The target is a pyrin domain-containing protein from Durocryptodira, possibly just one domain of it: MIKNHLLDTLKNLLEAEMKEFKSKLTDIKLEKGYHSHVPRCDLEKADAVELTELLISHYGEHYAVRVTTMVLDAINQRDRAERLRRATVAGQE

The starting design is a 78-residue minibinder: SKEELEKEIEKEVEELDEVLVKDLKFFANFSEKELREIRREFRREMRRELRRSGLKEKPYVIAEEFVRRVLEEKARRQ

Folding the sequences together gives this model.
């Protein structure tokens, strides 16, 4: 389940890493064809479970994974981004 | 006008197609033949939905469901 992989990734972020993630998420450049992003006020209080749900509701499961990997790369969390990508590749369930 | 509507529909289809291709390449290894066939079907479905709504609604839910179906089918063949 993609949702479970997102949750596992986000819940394992340290408090400082989560703050970096949320800050970068508000700044990340979204791809064409999508116009929504998570409002800042919703992000400030979200724990990992709430953040996972917010990402999926705004982007859908697949784009939520890609946005998450983009943000993780941007905050120097490439290992976590790659693990998430591998976990969600078709045939890995 | 009708011409303007069709131009805007094609612009939106191209944007949706870019996201489709990135999603597909991110999550799986498709051949070029597979990508051409998937993109053709996707574009047809997106045009239909954009015409139906007159560009008033973007078909993000339908696009996401399309990606999910394609990726699930790819996984079953492996």
């Amino acid at each position: 389940m993609i949702k479970n992989h997102l949750l596992d990734t986000l819940k394992n972020l340290l408090e400082a890493e989560m703050k970096e993630f949320k800050s970068k998420l508000t700044d990340i450049k979204l791809e064409k064809g999508y116009h929504s992003h998570v409002p800042r006020c919703d992000l400030e209080k979200a724990d990992a479970v709430e953040l996972t749900e917010l990402l999926i509701s705004h982007y859908g499961e697949h784009y939520a994974v890609r946005v998450t990997t983009m943000v993780l790369d941007a905050i120097n969390q490439r290992d976590r981004a790659e693990r998430l990508r591998r976990a969600t590749v078709a045939g890995q369930e | 006008s009708k011409e303007e509507l069709e131009k805007e529909i094609e612009k939106e289809v191209e944007e949706l197609d870019e996201v489709l291709v990135k999603d597909l390449k991110f999550f799986a290894n498709f051949s070029e033949k597979e990508l051409r066939e998937i993109r053709r079907e996707f574009r047809r479905e997106m045009r239909r939905e954009l015409r139906r709504s007159g560009l008033k609604e973007k078909p993000y839910v339908i696009a996401e469901e399309f990606v999910r179906r394609v990726l699930e089918e790819k996984a079953r063949r492996q």

The site combines a target loop, E31 to H35, with a helical surface around H62, V65 and R66 and the nearby stretch from R85 to A90. Binder helix 1 runs from the loop to that surface, presenting F26 and F27. Binder helix 3 meets the loop with Y60 and gathers E64, V67, R68 and L71 around target H62.

All structures and binding outcomes here are computed predictions, with no experimental measurements. Each round makes one swap in the binder and compares it with the parent, the best design so far.

How does F26E change predicted affinity for the target?

Result: It probably lowers it. Binder F26 lies against target V65, R66, T69 and R85, whereas the glutamate variant cannot be placed reliably. An acid might seem suited to those arginines, but their long side chains also offer a surface for a ring to rest on, and that packing may matter more.

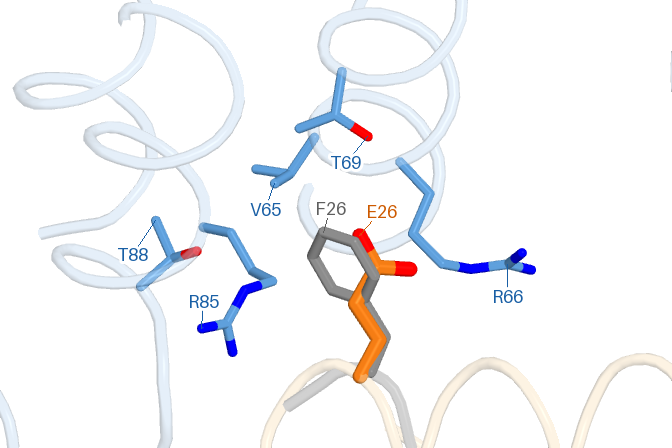
F26E is overlaid on the parent's pose near target V65, R66, T69 and R85, with the old side chain gray, the new one orange and target residues blue. Dashes in these pictures mark polar contacts in a single prediction; the text goes by what most predictions agree on, which may be fewer bonds.

How does F27Y alter the way the binder recognises the target?

Result: Predicted recognition worsens. Binder F27 nestles among target H62, V65, R66 and T88, and its backbone hydrogen-bonds to that of target A90. Tyrosine adds only a hydroxyl, yet no dependable complex emerges. The hydroxyl may lack room or a polar partner.

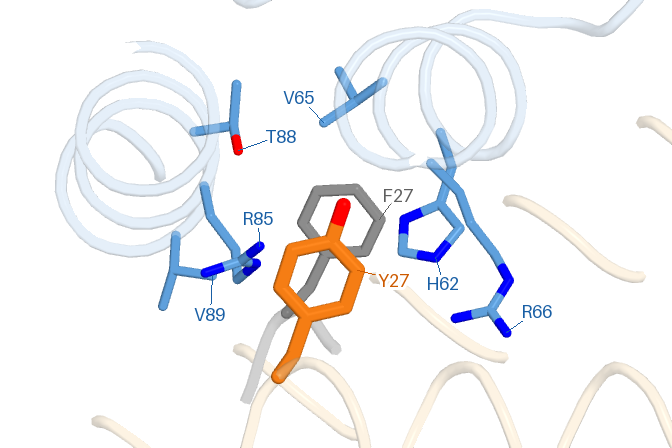
F27Y is shown among target H62, V65, R66 and T88.

If R68Q were adopted, would it be worth keeping for binding purposes?

Result: No, predicted binding declines with it. Binder R68, on helix 3, leans on target H62, and with glutamine the binding arrangement becomes uncertain. The swap takes away both reach and positive charge, and either could matter.

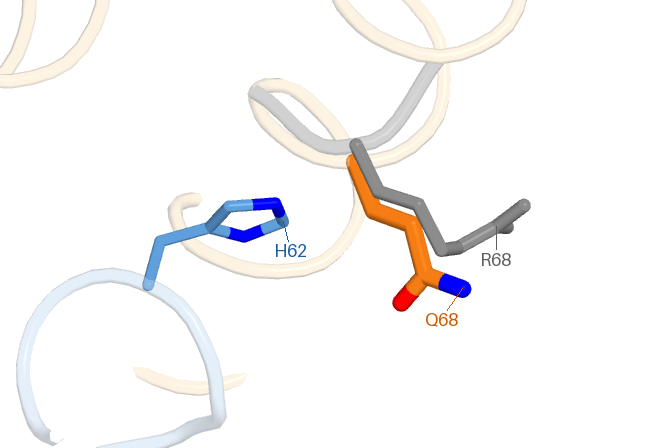
R68Q is shown beside target H62.

Would the L71H variant be preferred over the parent for engaging the target?

Result: No, the parent is predicted to bind better. Binder L71 gives target H62 a nonpolar neighbour, while the histidine variant finds no convincing fit. A polar ring is plausibly a poor substitute for leucine's branched hydrocarbon.

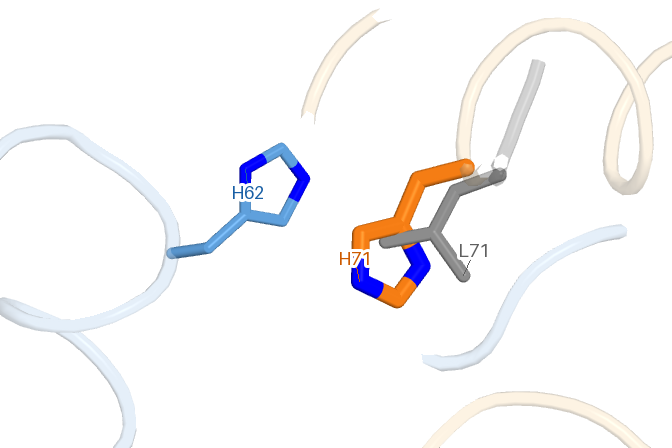
L71H is overlaid on the parent's pose beside target H62.

Plainly put, does F27V help or harm predicted binding?

Result: It harms it in the model, and the binder's placement becomes unclear. Valine is hydrophobic but probably too short to span target H62, V65 and T88 as binder F27 does. Its branching next to the backbone also suits a helix poorly.

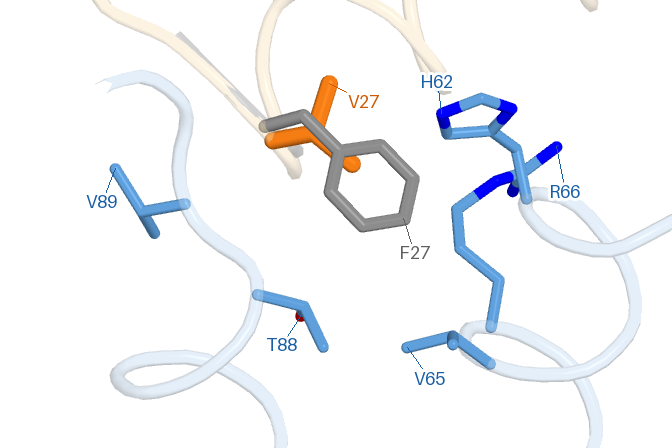
F27V is overlaid on the parent's pose near target H62, V65, R66 and T88.

Is binding predicted to be tighter or looser after Y60H?

Result: Tighter, by the prediction, and Y60H joins the parent. Binder Y60 touches target G33 and H35 and hydrogen-bonds to the G33 backbone. Histidine gives these up to rest against target Y34, while binder E64 gains a hydrogen bond to the backbone of target E61. The smaller side chain may let helix 3 settle more favorably, so a lost hydrogen bond need not be a net cost.

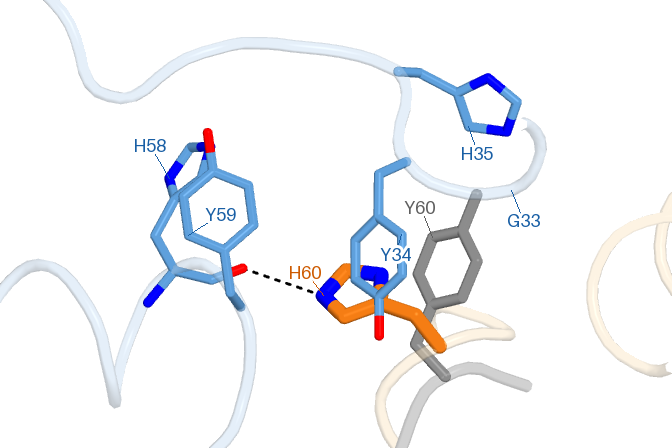
Y60H is shown with target G33, Y34, H35, H58 and Y59.

How does E15K change predicted affinity?

Result: It probably lowers it a great deal. Binder E15, on helix 1, lies alongside target K32, and the lysine variant yields no trustworthy complex. Repulsion between neighbouring positive charges is a likely cause, even though the original contact is not a salt bridge.

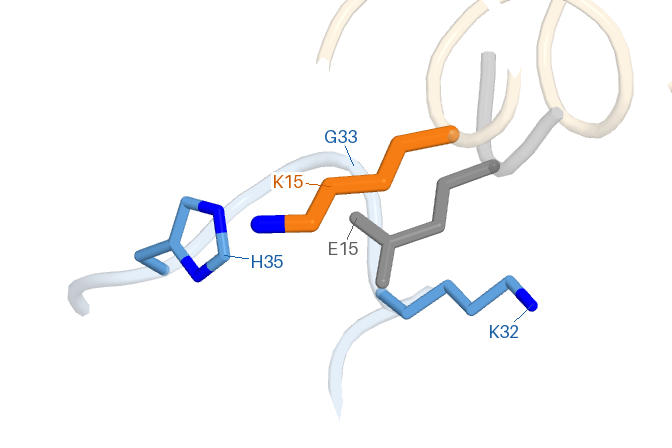
E15K is shown near target K32, G33 and H35.

How does F26H alter recognition of the target?

Result: Predicted recognition worsens sharply. The seating of binder F26 on target V65, R66, T69 and R85 gives way to an unresolved arrangement. Histidine keeps a flat ring but is smaller and more polar, which suggests that a ring alone is insufficient.

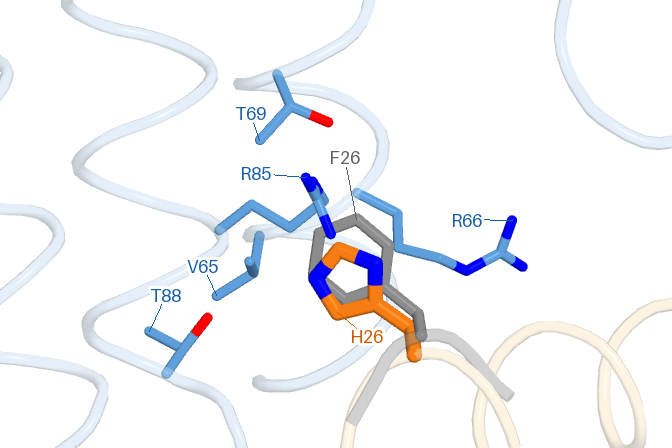
F26H is shown with target V65, R66, T69 and R85.

Would L71F be worth keeping for binding purposes?

Result: No, modelled binding declines. Phenylalanine keeps leucine's contact with target H62 and also reaches target A90. However, binder E64 loses its packing against H62 and its hydrogen bond to that residue's backbone. The added bulk may buy a peripheral contact at the expense of a more useful fit along helix 3.

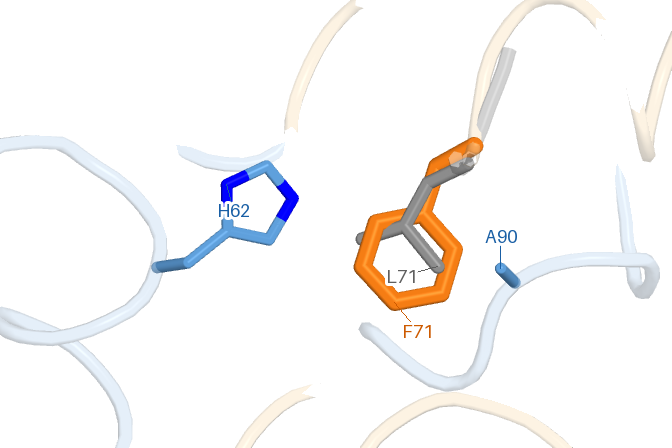
L71F is shown with target H62 and A90.

Would the F26L variant be preferred over the parent?

Result: No, the parent is predicted to bind far better. Leucine preserves hydrophobic character, yet the variant has no well-defined position on the target. Together with the glutamate and histidine swaps, this suggests that target V65, R66, T69 and R85 favor a side chain that is broad, flat and nonpolar all at once.

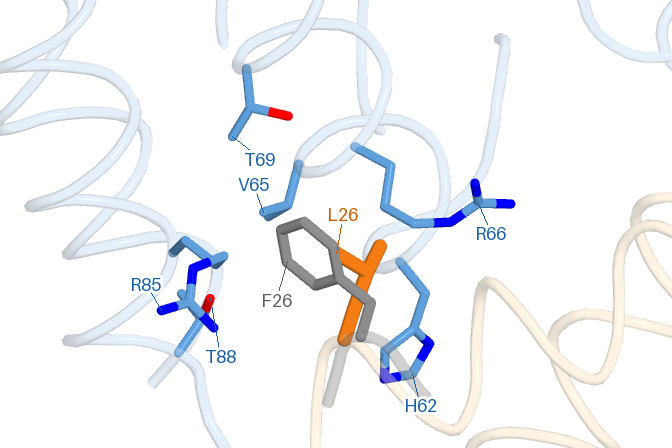
F26L is overlaid on the parent's pose near target V65, R66, T69 and R85.

Does H60I help or harm predicted binding?

Result: Neither, really; the prediction is about the same, and the parent keeps H60. Both side chains touch target Y34. Binder E15 gains contact with target G33 and binder E64 with target E61, but binder F27 loses target R66, and E64 loses its hydrogen bond to the target H62 backbone. These shifts may cancel. In this parent, fitting against Y34 seems to matter more than polarity at position 60.

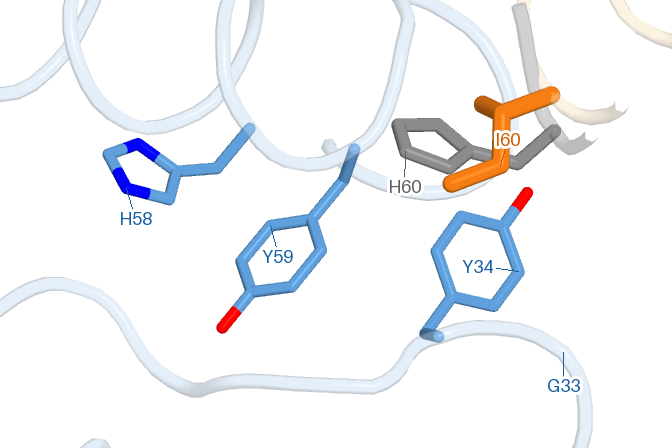
H60I is shown with target G33, Y34, H58 and Y59.

Should we expect tighter or looser binding after A75L?

Result: Looser, as computed. In this parent, binder A75, near the end of helix 3, only grazes target G91. Leucine reaches target A90, while binder F27 loses contact with target R66. The larger residue may nudge the interface, though the contacts do not clearly explain the decline.

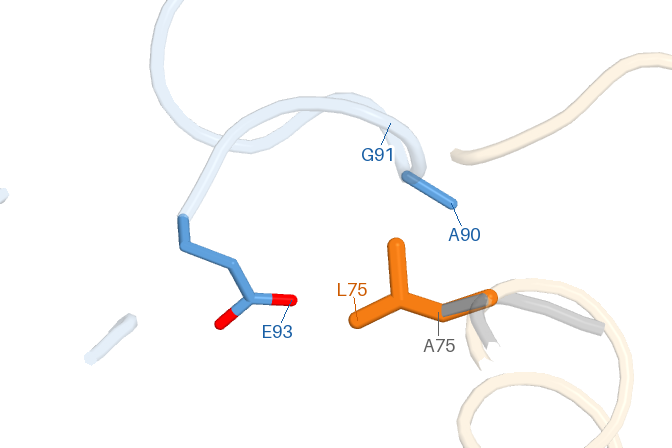
A75L is shown near target A90, G91 and E93.

How does E64D change predicted affinity?

Result: It probably raises it greatly, and E64D is carried forward. Either acid touches target G60, hydrogen-bonds to the backbones of target E61 and H62, and bonds to the H62 side chain, despite sitting near the negative charge of E61. Aspartate no longer presses against H62. Elsewhere, binder H60 gains contact with target Y59, and binder F27 loses target R66.

The hydrogen-bond partners are unchanged, so geometry is the likely explanation. Shorter by one methylene, aspartate may hold the same groups with less flexibility and draw helix 3 closer.

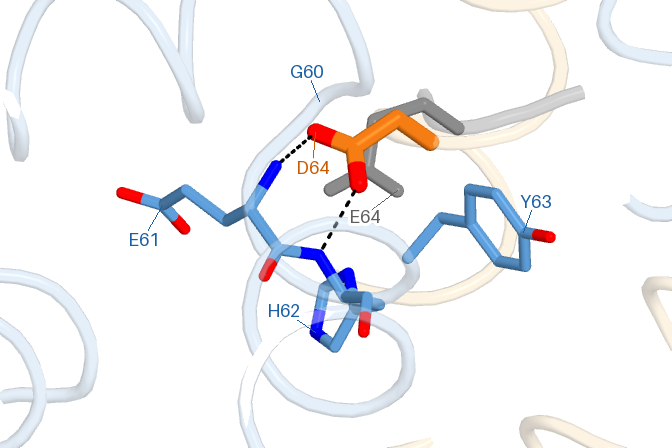
E64D is shown with target G60, E61, H62 and Y63.

How does L16F alter the way the binder recognises the target?

Result: Predicted recognition improves, and L16F enters the parent. Binder L16, on helix 1, touches target G33, and phenylalanine extends that contact to Y34. Binder H60 also gains contact with target H58 and a hydrogen bond to the target S57 backbone, although binder E12 loses its hydrogen bond to target H35. The wider ring plausibly fills the space beside the loop better.

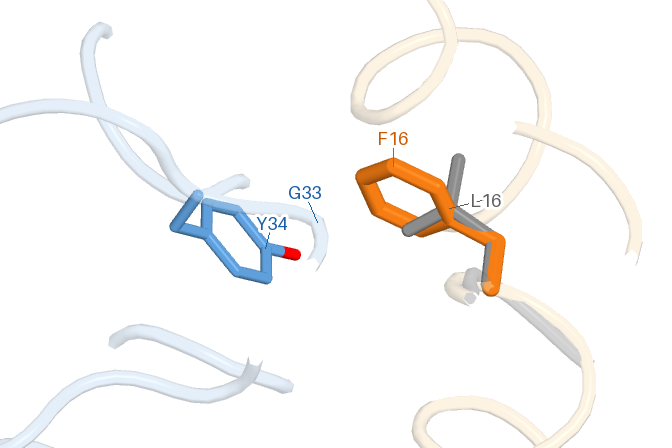
L16F is shown beside target G33 and Y34.

If F26E were adopted in this parent, would it be worth keeping?

Result: No, predicted binding declines steeply. Binder F26 still covers target V65, R66, T69 and R85, and glutamate again leaves the complex in doubt. Gains elsewhere apparently cannot make up for losing this ring.

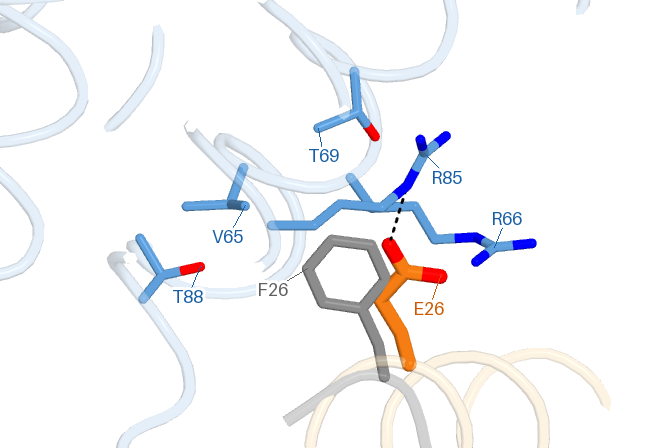
F26E is shown with target V65, R66, T69 and R85.

Would the D23W variant be preferred for engaging the target?

Result: No, the parent is expected to bind far better. Binder D23, on helix 1, forms a salt bridge with target R66, and the tryptophan variant cannot be positioned with confidence. The swap removes the charge pairing and may also crowd the arginine on which binder F26 rests.

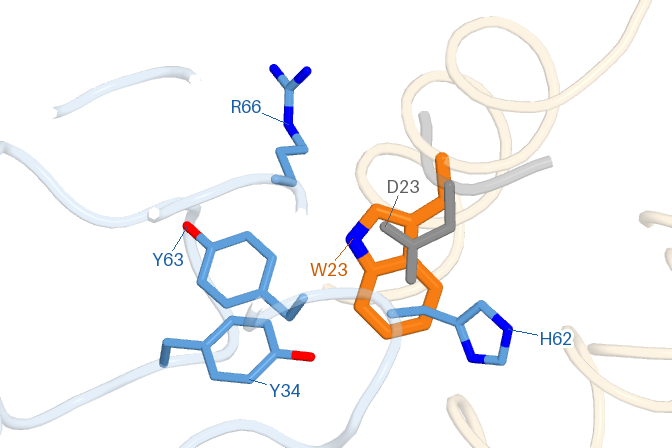
D23W is shown among target Y34, H62, Y63 and R66.

In plain terms, does F27T help or harm predicted binding?

Result: It harms it severely in the model. Binder F27 now contacts target H62, V65 and T88 and retains its backbone bond to target A90, while threonine gives no credible bound structure. Small, polar and branched like valine, it probably leaves much of the ring's space unfilled.

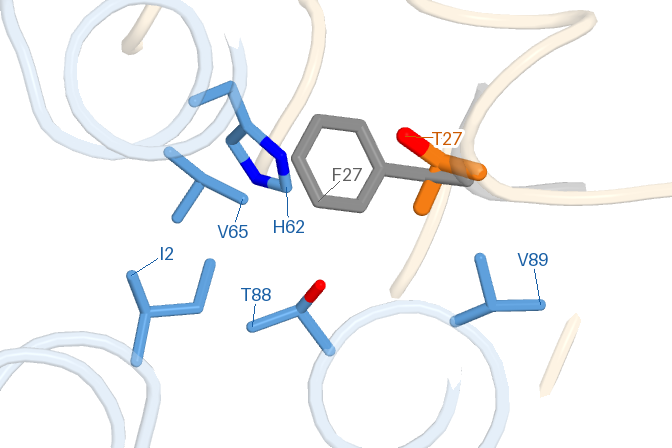
F27T is shown with target I2, H62, V65 and T88.

Is modelled binding tighter or looser after D64N?

Result: Much looser, by the prediction. Asparagine keeps contact with target G60 and the bond to the target H62 backbone. It trades aspartate's hydrogen bonds to the target E61 backbone and H62 side chain for bonds to target Y34 and the Y59 backbone. Binder H60 loses its bond to target S57 and its packing against H58. Binder R68 loses a salt bridge that it makes with target E61 in this parent, and both it and binder L71 now touch target H62.

Neutralising the acid should relieve repulsion from target E61, so the outcome suggests that the carboxylate's hydrogen-bond pattern outweighs that cost.

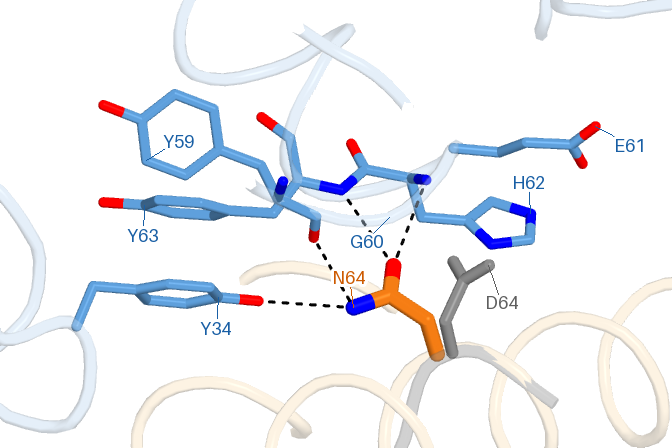
D64N is shown with target Y34, Y59, G60, E61 and H62.

How does D64E change predicted affinity?

Result: It probably lowers it greatly. Glutamate packs against target H62 again, as does binder L71, but the hydrogen bond to the target E61 backbone disappears. Binder H60 also loses its bond to target S57 and its packing against H58 and Y59. Since the charge is unchanged, the extra length probably shifts this part of helix 3 out of position.

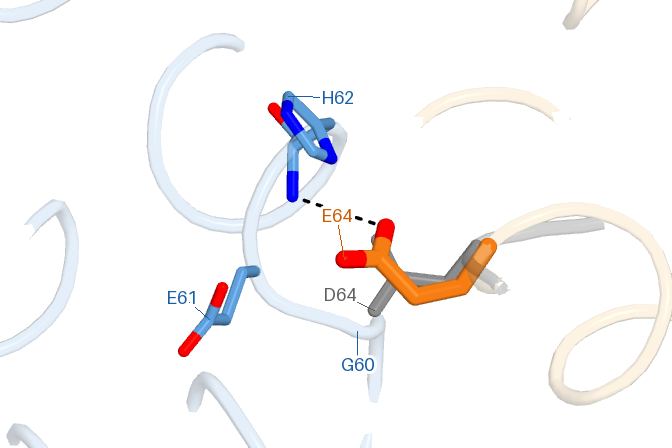
D64E is shown with target G60, E61 and H62.

The best design overall carries L16F, Y60H and E64D, has a confidently modelled interface, and is predicted to bind far better than the start: SKEELEKEIEKEVEEFDEVLVKDLKFFANFSEKELREIRREFRREMRRELRRSGLKEKPHVIADEFVRRVLEEKARRQ

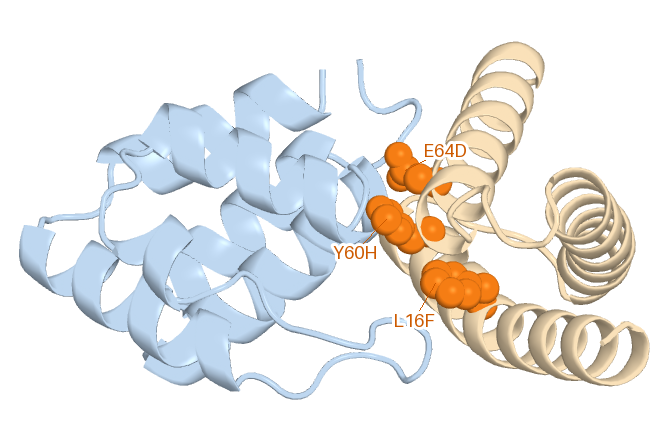
The whole final complex is shown with the target pale blue, the binder pale orange and the side chains from L16F, Y60H and E64D as orange spheres.

On binder helix 1, the predictions favor phenylalanine at both 26 and 27, covering the target surface around V65. Every replacement tried there fares worse, even leucine at 26 and tyrosine at 27. They also favor F16 against target G33 and Y34, and acids at 15 and 23 facing target K32 and R66.

On binder helix 3, they favor a short acid at 64 to hydrogen-bond with the target backbone at E61 and H62, with both length and charge apparently important. Position 60 suits a moderately sized residue against target Y34: histidine also reaches target S57 to Y59 in the final design, while isoleucine matches it in the one parent where it is tried. Binder R68 is best kept, pairing with target E61. The changes to avoid, according to the predictions, are a positive charge at binder position 15, a bulky neutral residue at 23, a longer or uncharged one at 64, rings at 71 and extra bulk at 75.